Changing a nanobody against a Chitinophagaceae helix-turn-helix protein

The target is a helix-turn-helix protein from Chitinophagaceae: MAKSDKQPTVKQLSDSDIDQIFSRIGKILKEKRKQMDISLDDLAYESGVSRSTLTRMLDGEDVNVRNLLKVVYSLNLSIDQVISFKK

The starting nanobody, numbered sequentially along its chain: QVQLVESGGGLVQAGGSLRLACIASGRTFSVAIMAWFRQAPGKEREFVAAIKLRDDSTYYGESVKGRFTISRDNAKNTVYLQMNRLKPEDTAVYFCAAKLFNSNNLYDPKRYMFWGQGTQVTVSS

Structure prediction before any mutation:
Amino acid sequence: MAKSDKQPTVKQLSDSDIDQIFSRIGKILKEKRKQMDISLDDLAYESGVSRSTLTRMLDGEDVNVRNLLKVVYSLNLSIDQVISFKK
Amino acid sequence: QVQLVESGGGLVQAGGSLRLACIASGRTFSVAIMAWFRQAPGKEREFVAAIKLRDDSTYYGESVKGRFTISRDNAKNTVYLQMNRLKPEDTAVYFCAAKLFNSNNLYDPKRYMFWGQGTQVTVSS
């Protein structure tokens, strides 16, 4: 007789959890841009990320990791300052 | 929002040394890179040296490598340029510059957002 096929329930990140993470990313990047007093055009030029992608990112929309890394680098942040699974 | 003031310029004989200082004030916590540029009469502004403030990595123009050293004193928001074995060709106005973005393009003066007034360095033969 085989062992029980039921595995322990593994908690996964929900779509709602992920949306909250992206919302928090957008907020942190908005606050950093405000502290630096820079325009979206300046950030687009320096990061190499399009203005439309920056707008989506700062509004908390899902963007690819490559573009996130470029922006975080240009703003002189580290990834652990921007992404957290807590809260 | 960032003000930069240079000091330490002057007249020196060839082979001598000078130490420039650049004091930053204002919203300095957001500055990522500080640099020195120089401009001789009739020439374009030339990159001399830069320091990334996060990790203190340093970068030098080819004509000054091995002779000049950029450093900083974080407690005073001051960046220094130690200039050794000075040559008449080093005669120029030296400018301190700063930018808020982290960047691999350190050499283009158009990428720097804040500038000091400049300090004259004159090297006589």

Every structure and binding outcome here is computed, not measured.

1. Q: Are valine in place of the binder's Arg27 and tyrosine in place of its Phe101 a good idea for binding? A: A bad idea; predicted binding drops sharply. Arg27 in CDR1 hydrogen-bonds to the backbone of target Gln35, while Phe101 in CDR3 nestles among target Met36, Ile38, Asp42, Leu43, Glu46 and Ser74. An added hydroxyl may suit that partly greasy site poorly, but the variant cannot be placed reliably.

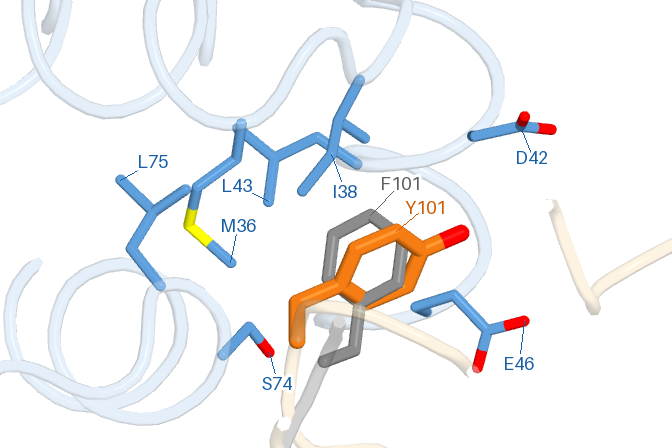
Tyrosine in place of Phe101 near target Met36, Ile38 and Leu43, with the old side chain gray, the new one orange and target residues blue. These views use one predicted model apiece and draw its polar contacts as dashes; the text goes by what most predictions agree on, which may be fewer bonds.

2. Q: Would asparagine in place of the binder's Ser30 and tryptophan in place of its Phe101 tighten or loosen the grip? A: Loosen it, by prediction. Ser30 only grazes target Met36, so crowding at the more enclosed position 101 is a plausible cause, though no dependable complex emerges to show it.

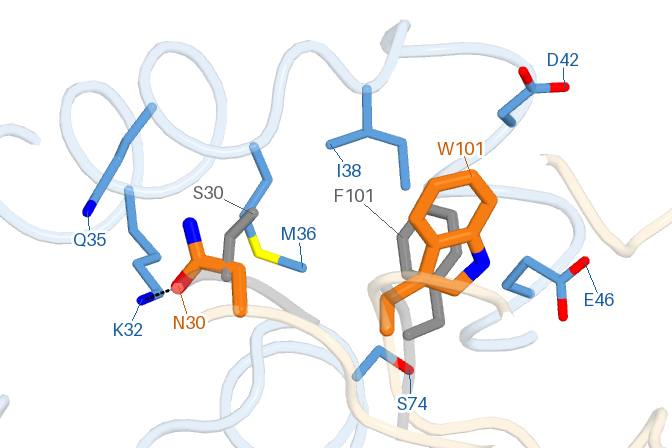
Tryptophan in place of Phe101 and asparagine in place of Ser30, near target Gln35, Met36 and Ile38.

3. Q: Is the binder with isoleucine in place of Phe101 and alanine in place of Ser103 an affinity-enhancing, affinity-reducing or neutral variant? A: Affinity-reducing, as modelled. The changes remove the aromatic ring and the hydroxyl of a serine that brushes target Glu46 and Tyr73. The binding geometry is uncertain, and either loss could matter.

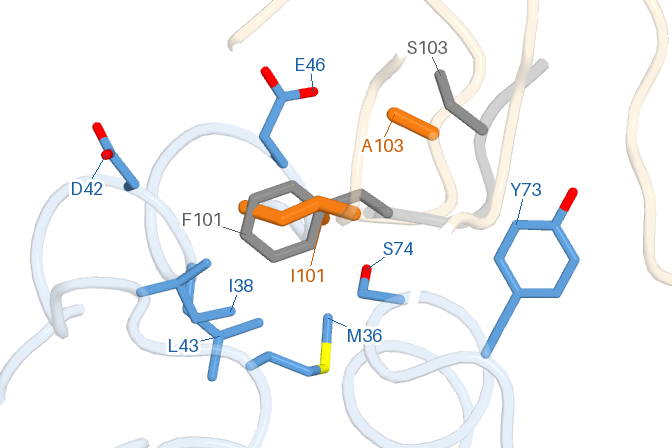
Isoleucine in place of Phe101 and alanine in place of Ser103, near target Ile38, Glu46 and Tyr73.

4. Q: Does leucine in place of the binder's Ser30 give stronger binding than the current lead, still the starting design? A: Yes, predicted binding is much stronger, and this becomes the current lead. Where serine skims target Met36, leucine rests against target Gln35. Binder Arg111 gains contact with target Glu46, while binder Arg27 loses its hydrogen bond to Gln35. The larger side chain probably buries enough surface to outweigh that loss.

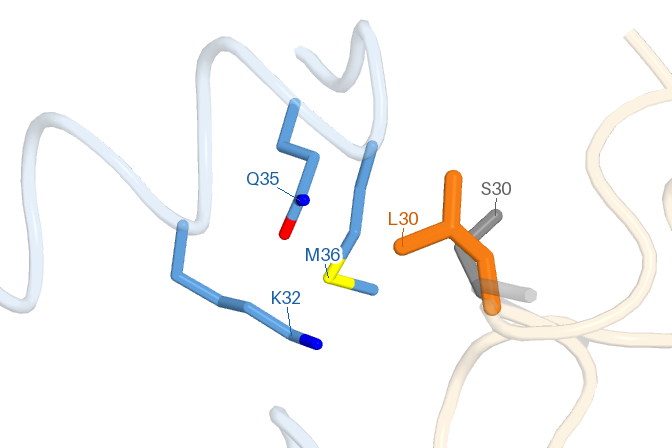
Leucine in place of Ser30, near target Lys32, Gln35 and Met36.

5. Q: Valine in place of the binder's Ser103 and lysine in place of its Arg111: good idea or bad? A: Bad; computed affinity falls steeply. Arg111 lies against target Tyr45 and forms a salt bridge with target Glu46. Lysine keeps the charge but lacks arginine's flat tip, and valine puts a greasy group near that acid. Either may hurt, but the model finds no trustworthy arrangement.

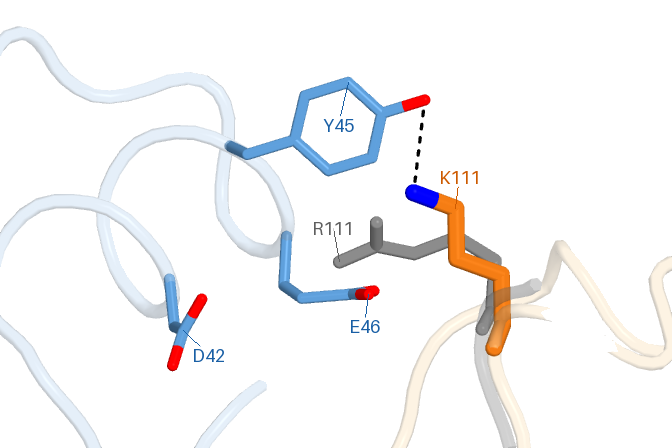
Lysine in place of Arg111, near target Asp42, Tyr45 and Glu46.

6. Q: Would lysine in place of the binder's Met113 tighten or loosen the grip? A: Neither, the prediction suggests, so the change is not kept. Methionine hardly reaches target Ile38, whereas lysine hydrogen-bonds to the backbone of target Asp37. Binder Lys99 and Ser103 gain polar links to target Glu46, but binder Asn104 loses its hydrogen bond to target Tyr73. New contacts need not bring a net gain.

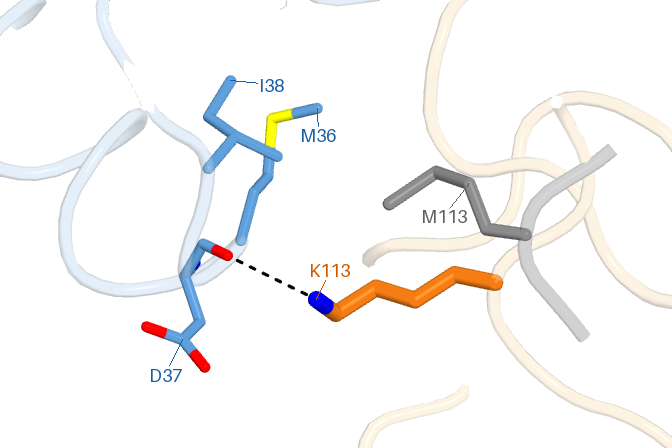
Lysine in place of Met113, near target Met36, Asp37 and Ile38.

7. Q: How would you classify serine in place of the binder's Ala32 with isoleucine in place of its Phe101: enhancing, reducing or neutral? A: Enhancing for predicted affinity, and both changes are carried forward. Isoleucine keeps the ring's contacts with target Ile38, Asp42, Glu46 and Ser74 but gives up Met36 and Leu43, while serine eases away from target Asn76. Target Glu46 gains a salt bridge from binder Lys99 and a hydrogen bond from binder Ser103. Variant 3 lacks both that Ser103 hydroxyl and Leu30, which may explain why isoleucine fares differently there.

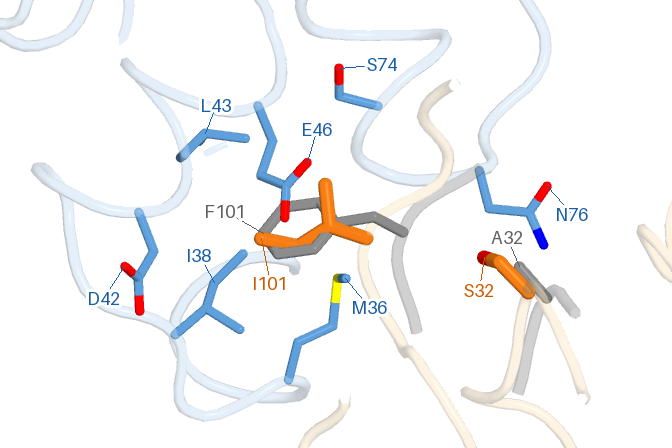
Isoleucine in place of Phe101 and serine in place of Ala32, near target Ile38, Glu46 and Asn76.

8. Q: Do tyrosine in place of the binder's Leu100 and lysine in place of its Asn102 strengthen binding over the current lead? A: No, modelled binding weakens greatly, and no convincing complex forms. Leu100 leans on target Met36, while Asn102 fits against target Tyr73 and Ser74 and hydrogen-bonds to their backbones. Larger side chains may disrupt this close approach.

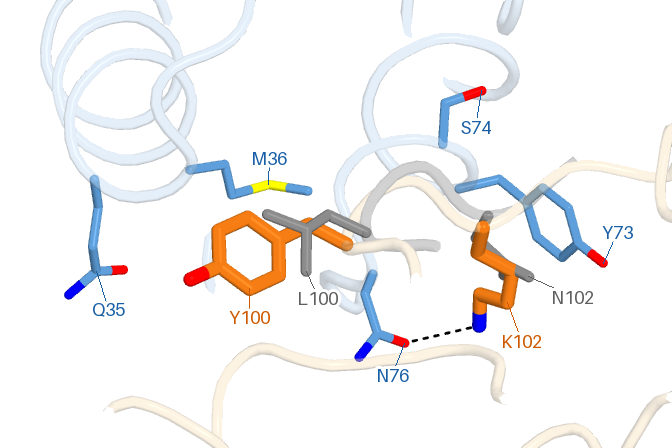
Lysine in place of Asn102 and tyrosine in place of Leu100, near target Met36, Tyr73 and Ser74.

9. Q: Is arginine in place of the binder's Ser103 a good idea or a bad one? A: A bad one; expected binding plunges. Serine sits against target Glu46 and hydrogen-bonds to it. Arginine would complement the charge but is probably too large for the space, although its placement is too uncertain to confirm a clash.

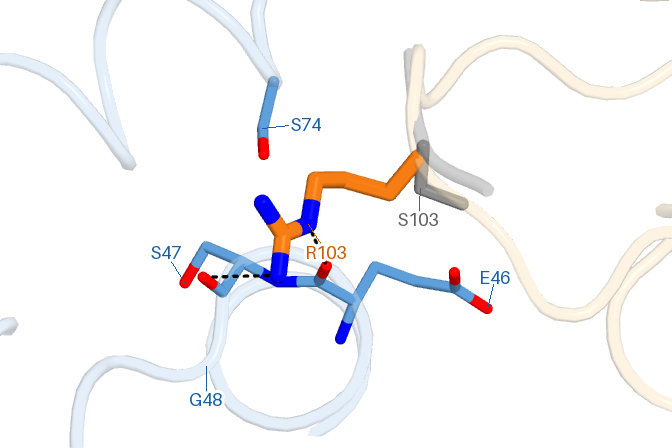
Arginine in place of Ser103, near target Glu46, Ser47 and Ser74.

10. Q: Would tyrosine in place of the binder's Asn105 and lysine in place of its Met113 tighten or loosen the grip? A: Tighten it, as computed, and both join the current lead. Tyrosine gives up asparagine's hydrogen bond to target Glu46 but lies across both that residue and target Tyr45. Lysine trades contact with target Ile38 for a salt bridge and a backbone hydrogen bond with target Asp37. Lysine alone is neutral in variant 6, which points toward tyrosine, but it lacks the salt bridge there, so both may contribute.

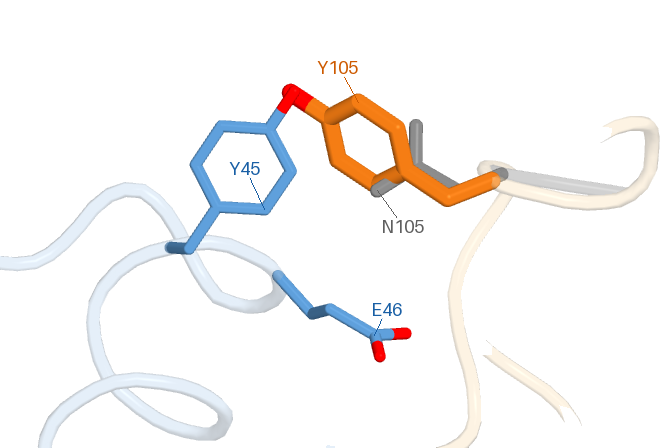
Tyrosine in place of Asn105, near target Tyr45 and Glu46.

11. Q: Are leucine in place of the binder's Ile101 and glutamate in place of its Tyr105 together affinity-enhancing, affinity-reducing or neutral? A: Affinity-reducing, by prediction. Leucine adds contact with target Met36 and Leu43, and glutamate hydrogen-bonds to target Tyr45 while leaving target Glu46. Repulsion between the glutamates or a poorer fit of leucine could be responsible.

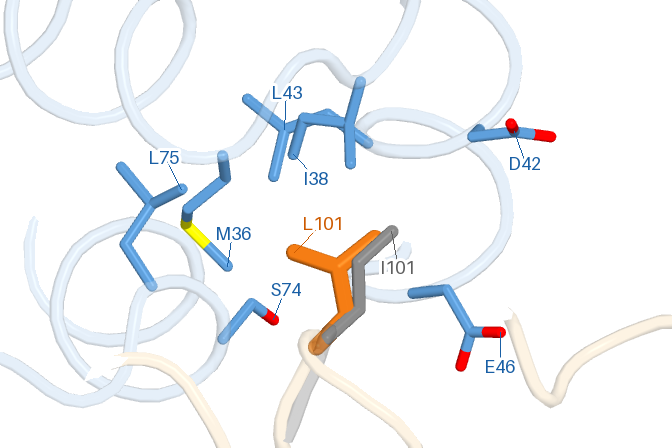
Leucine in place of Ile101, near target Met36, Ile38 and Leu43.

12. Q: Does phenylalanine in place of the binder's Ile101 give stronger binding than the current lead? A: No, predicted binding is far weaker. The ring regains target Met36 and Leu43, but binder Ser103 sits less snugly on target Glu46 and binder Phe29 leaves target Gln35. This single change shows that the current lead favors isoleucine, perhaps because the ring displaces neighboring contacts.

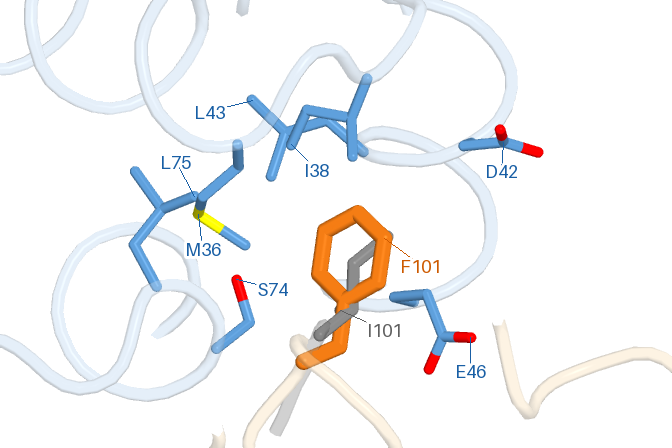
Phenylalanine in place of Ile101, near target Met36, Leu43 and Glu46.

13. Q: Arginine in place of the binder's Leu30: good idea or bad? A: Bad; modelled binding drops. Arginine leaves target Gln35 to hydrogen-bond with the backbone of target Met36 and pair with target Asp37. Binder Lys113 meanwhile loses its hydrogen bond to Asp37, suggesting that the positive side chains compete while leucine's useful packing is lost.

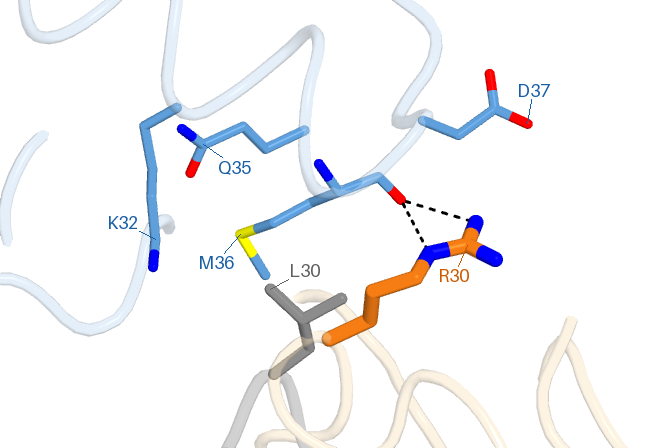
Arginine in place of Leu30, near target Gln35, Met36 and Asp37.

14. Q: Would alanine in place of the binder's Leu100 and isoleucine in place of its Arg111 tighten or loosen the grip? A: Loosen it, the model indicates. Alanine still meets target Met36, but isoleucine forfeits arginine's salt bridges to target Asp42 and Glu46 and its contact with target Tyr45. That seems the likelier cost, though neither change is tried alone.

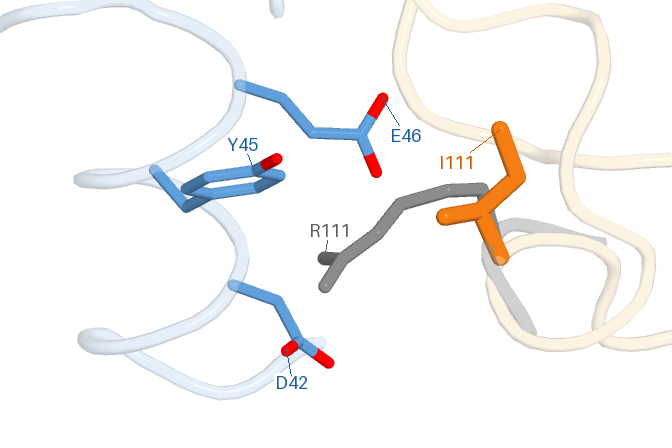
Isoleucine in place of Arg111, near target Asp42, Tyr45 and Glu46.

15. Q: Is leucine in place of the binder's Tyr105 affinity-enhancing, affinity-reducing or neutral? A: Neutral, as predicted, so tyrosine stays. Leucine covers the same target residues, Tyr45 and Glu46, suggesting that an aromatic ring is dispensable here.

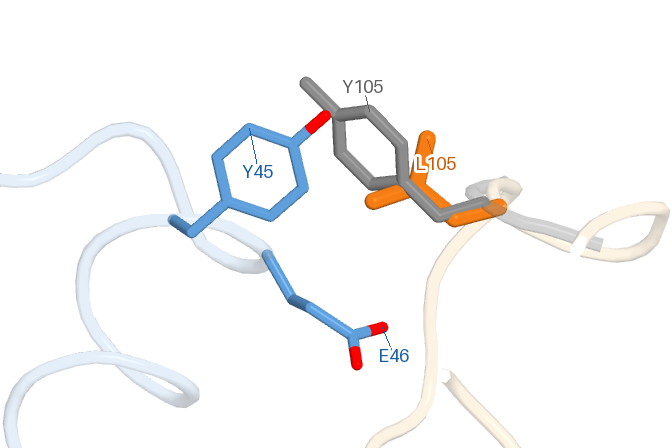
Leucine in place of Tyr105, near target Tyr45 and Glu46.

16. Q: Do arginine in place of the binder's Lys99 and glycine in place of its Tyr105 strengthen binding over the current lead? A: No, computed binding weakens severely. Arginine fails to keep lysine's salt bridge with target Glu46, and glycine has no side chain to lay over target Tyr45 and Glu46. The salt bridges from binder Arg111 to target Asp42 and binder Lys113 to target Asp37 also vanish, so CDR3 may shift more widely.

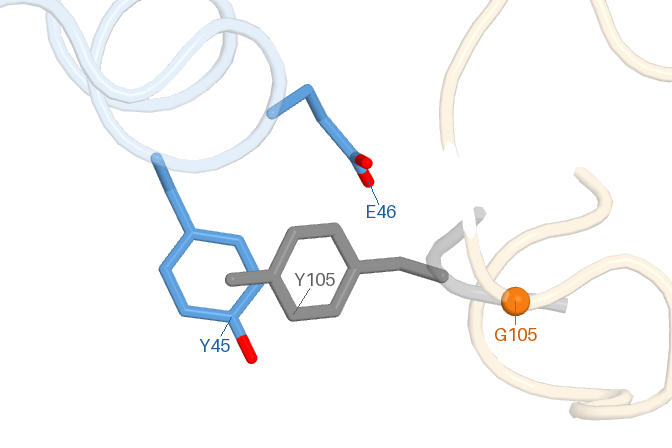
Glycine in place of Tyr105, near target Tyr45 and Glu46.

17. Q: Is methionine in place of the binder's Tyr105 a good idea or a bad one? A: Neither, really; predicted binding holds steady and the current lead stands. Methionine also rests on target Tyr45 and Glu46, its flexible chain apparently supplying comparable surface.

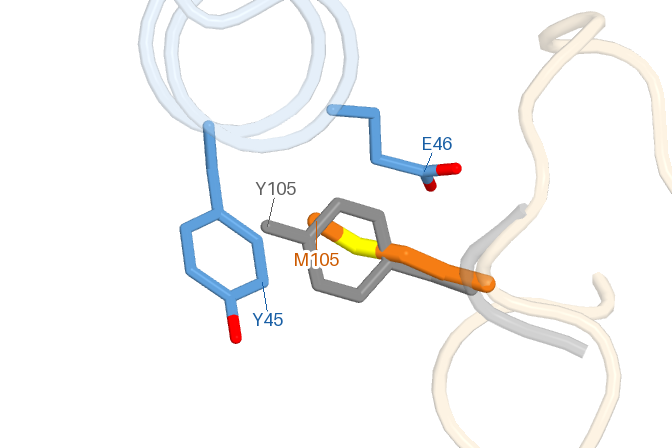
Methionine in place of Tyr105, near target Tyr45 and Glu46.

18. Q: Would asparagine in place of the binder's Ser32 and phenylalanine in place of its Ile101 tighten or loosen the grip? A: Loosen it greatly, by prediction, leaving no reliable contacts to inspect. Ser32 only brushes target Asn76. Phenylalanine alone is very costly in variant 12, so it could account for the result, while asparagine's share is unknown.

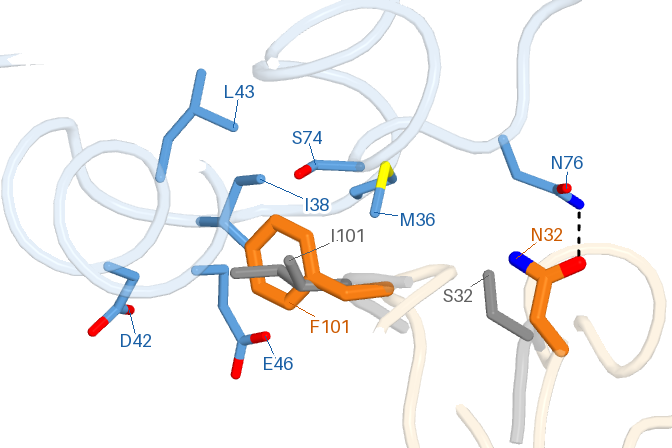
Phenylalanine in place of Ile101 and asparagine in place of Ser32, near target Ile38, Ser74 and Asn76.

19. Q: How would you classify histidine in place of the binder's Tyr105: enhancing, reducing or neutral? A: Neutral for modelled affinity, and tyrosine is retained. The smaller, more polar ring still lies against target Tyr45 and Glu46, so covering them appears to matter more than exact chemistry.

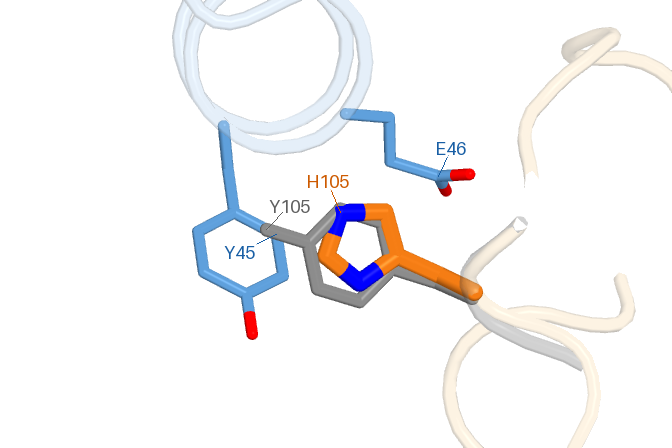
Histidine in place of Tyr105, near target Tyr45 and Glu46.

The best design is variant 10, which differs from the start by Leu30, Ser32, Ile101, Tyr105 and Lys113. It is predicted to bind far better than the starting nanobody, with a confidently modelled interface.

Its sequence is: QVQLVESGGGLVQAGGSLRLACIASGRTFLVSIMAWFRQAPGKEREFVAAIKLRDDSTYYGESVKGRFTISRDNAKNTVYLQMNRLKPEDTAVYFCAAKLINSNYLYDPKRYKFWGQGTQVTVSS

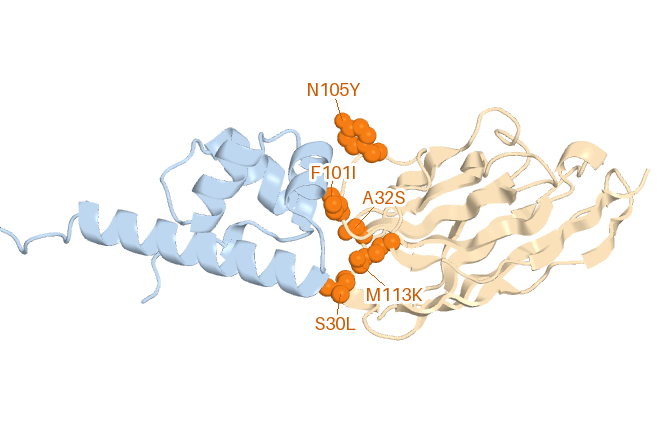
The whole final complex, with the target pale blue, the binder pale orange and side chains that differ from the start as orange spheres.

The predictions favor a binder whose CDR3 combines compact packing with partners for the target's acids. Binder Ile101 fits among target Ile38, Asp42, Glu46 and Ser74, flanked by Leu100 on target Met36 and Asn102 along the backbone of target Tyr73 and Ser74. Binder Lys99, Arg111 and the small Ser103 surround target Glu46, with Arg111 also reaching target Asp42 and Lys113 pairing with target Asp37. Binder position 105 suits a sizeable side chain over target Tyr45 and Glu46, with tyrosine, leucine, methionine and histidine serving about equally. Outside CDR3, leucine is favored at binder position 30 against target Gln35, and binder Arg54 meets target Tyr73 and the backbone of Leu77.

The predictions argue against returning phenylalanine to binder position 101 or putting arginine at 30 or 103. Less firmly, since these changes come in pairs, they also disfavor larger rings at 101, extra bulk at 100 and 102, glycine or glutamate at 105, and replacing Lys99 or Arg111.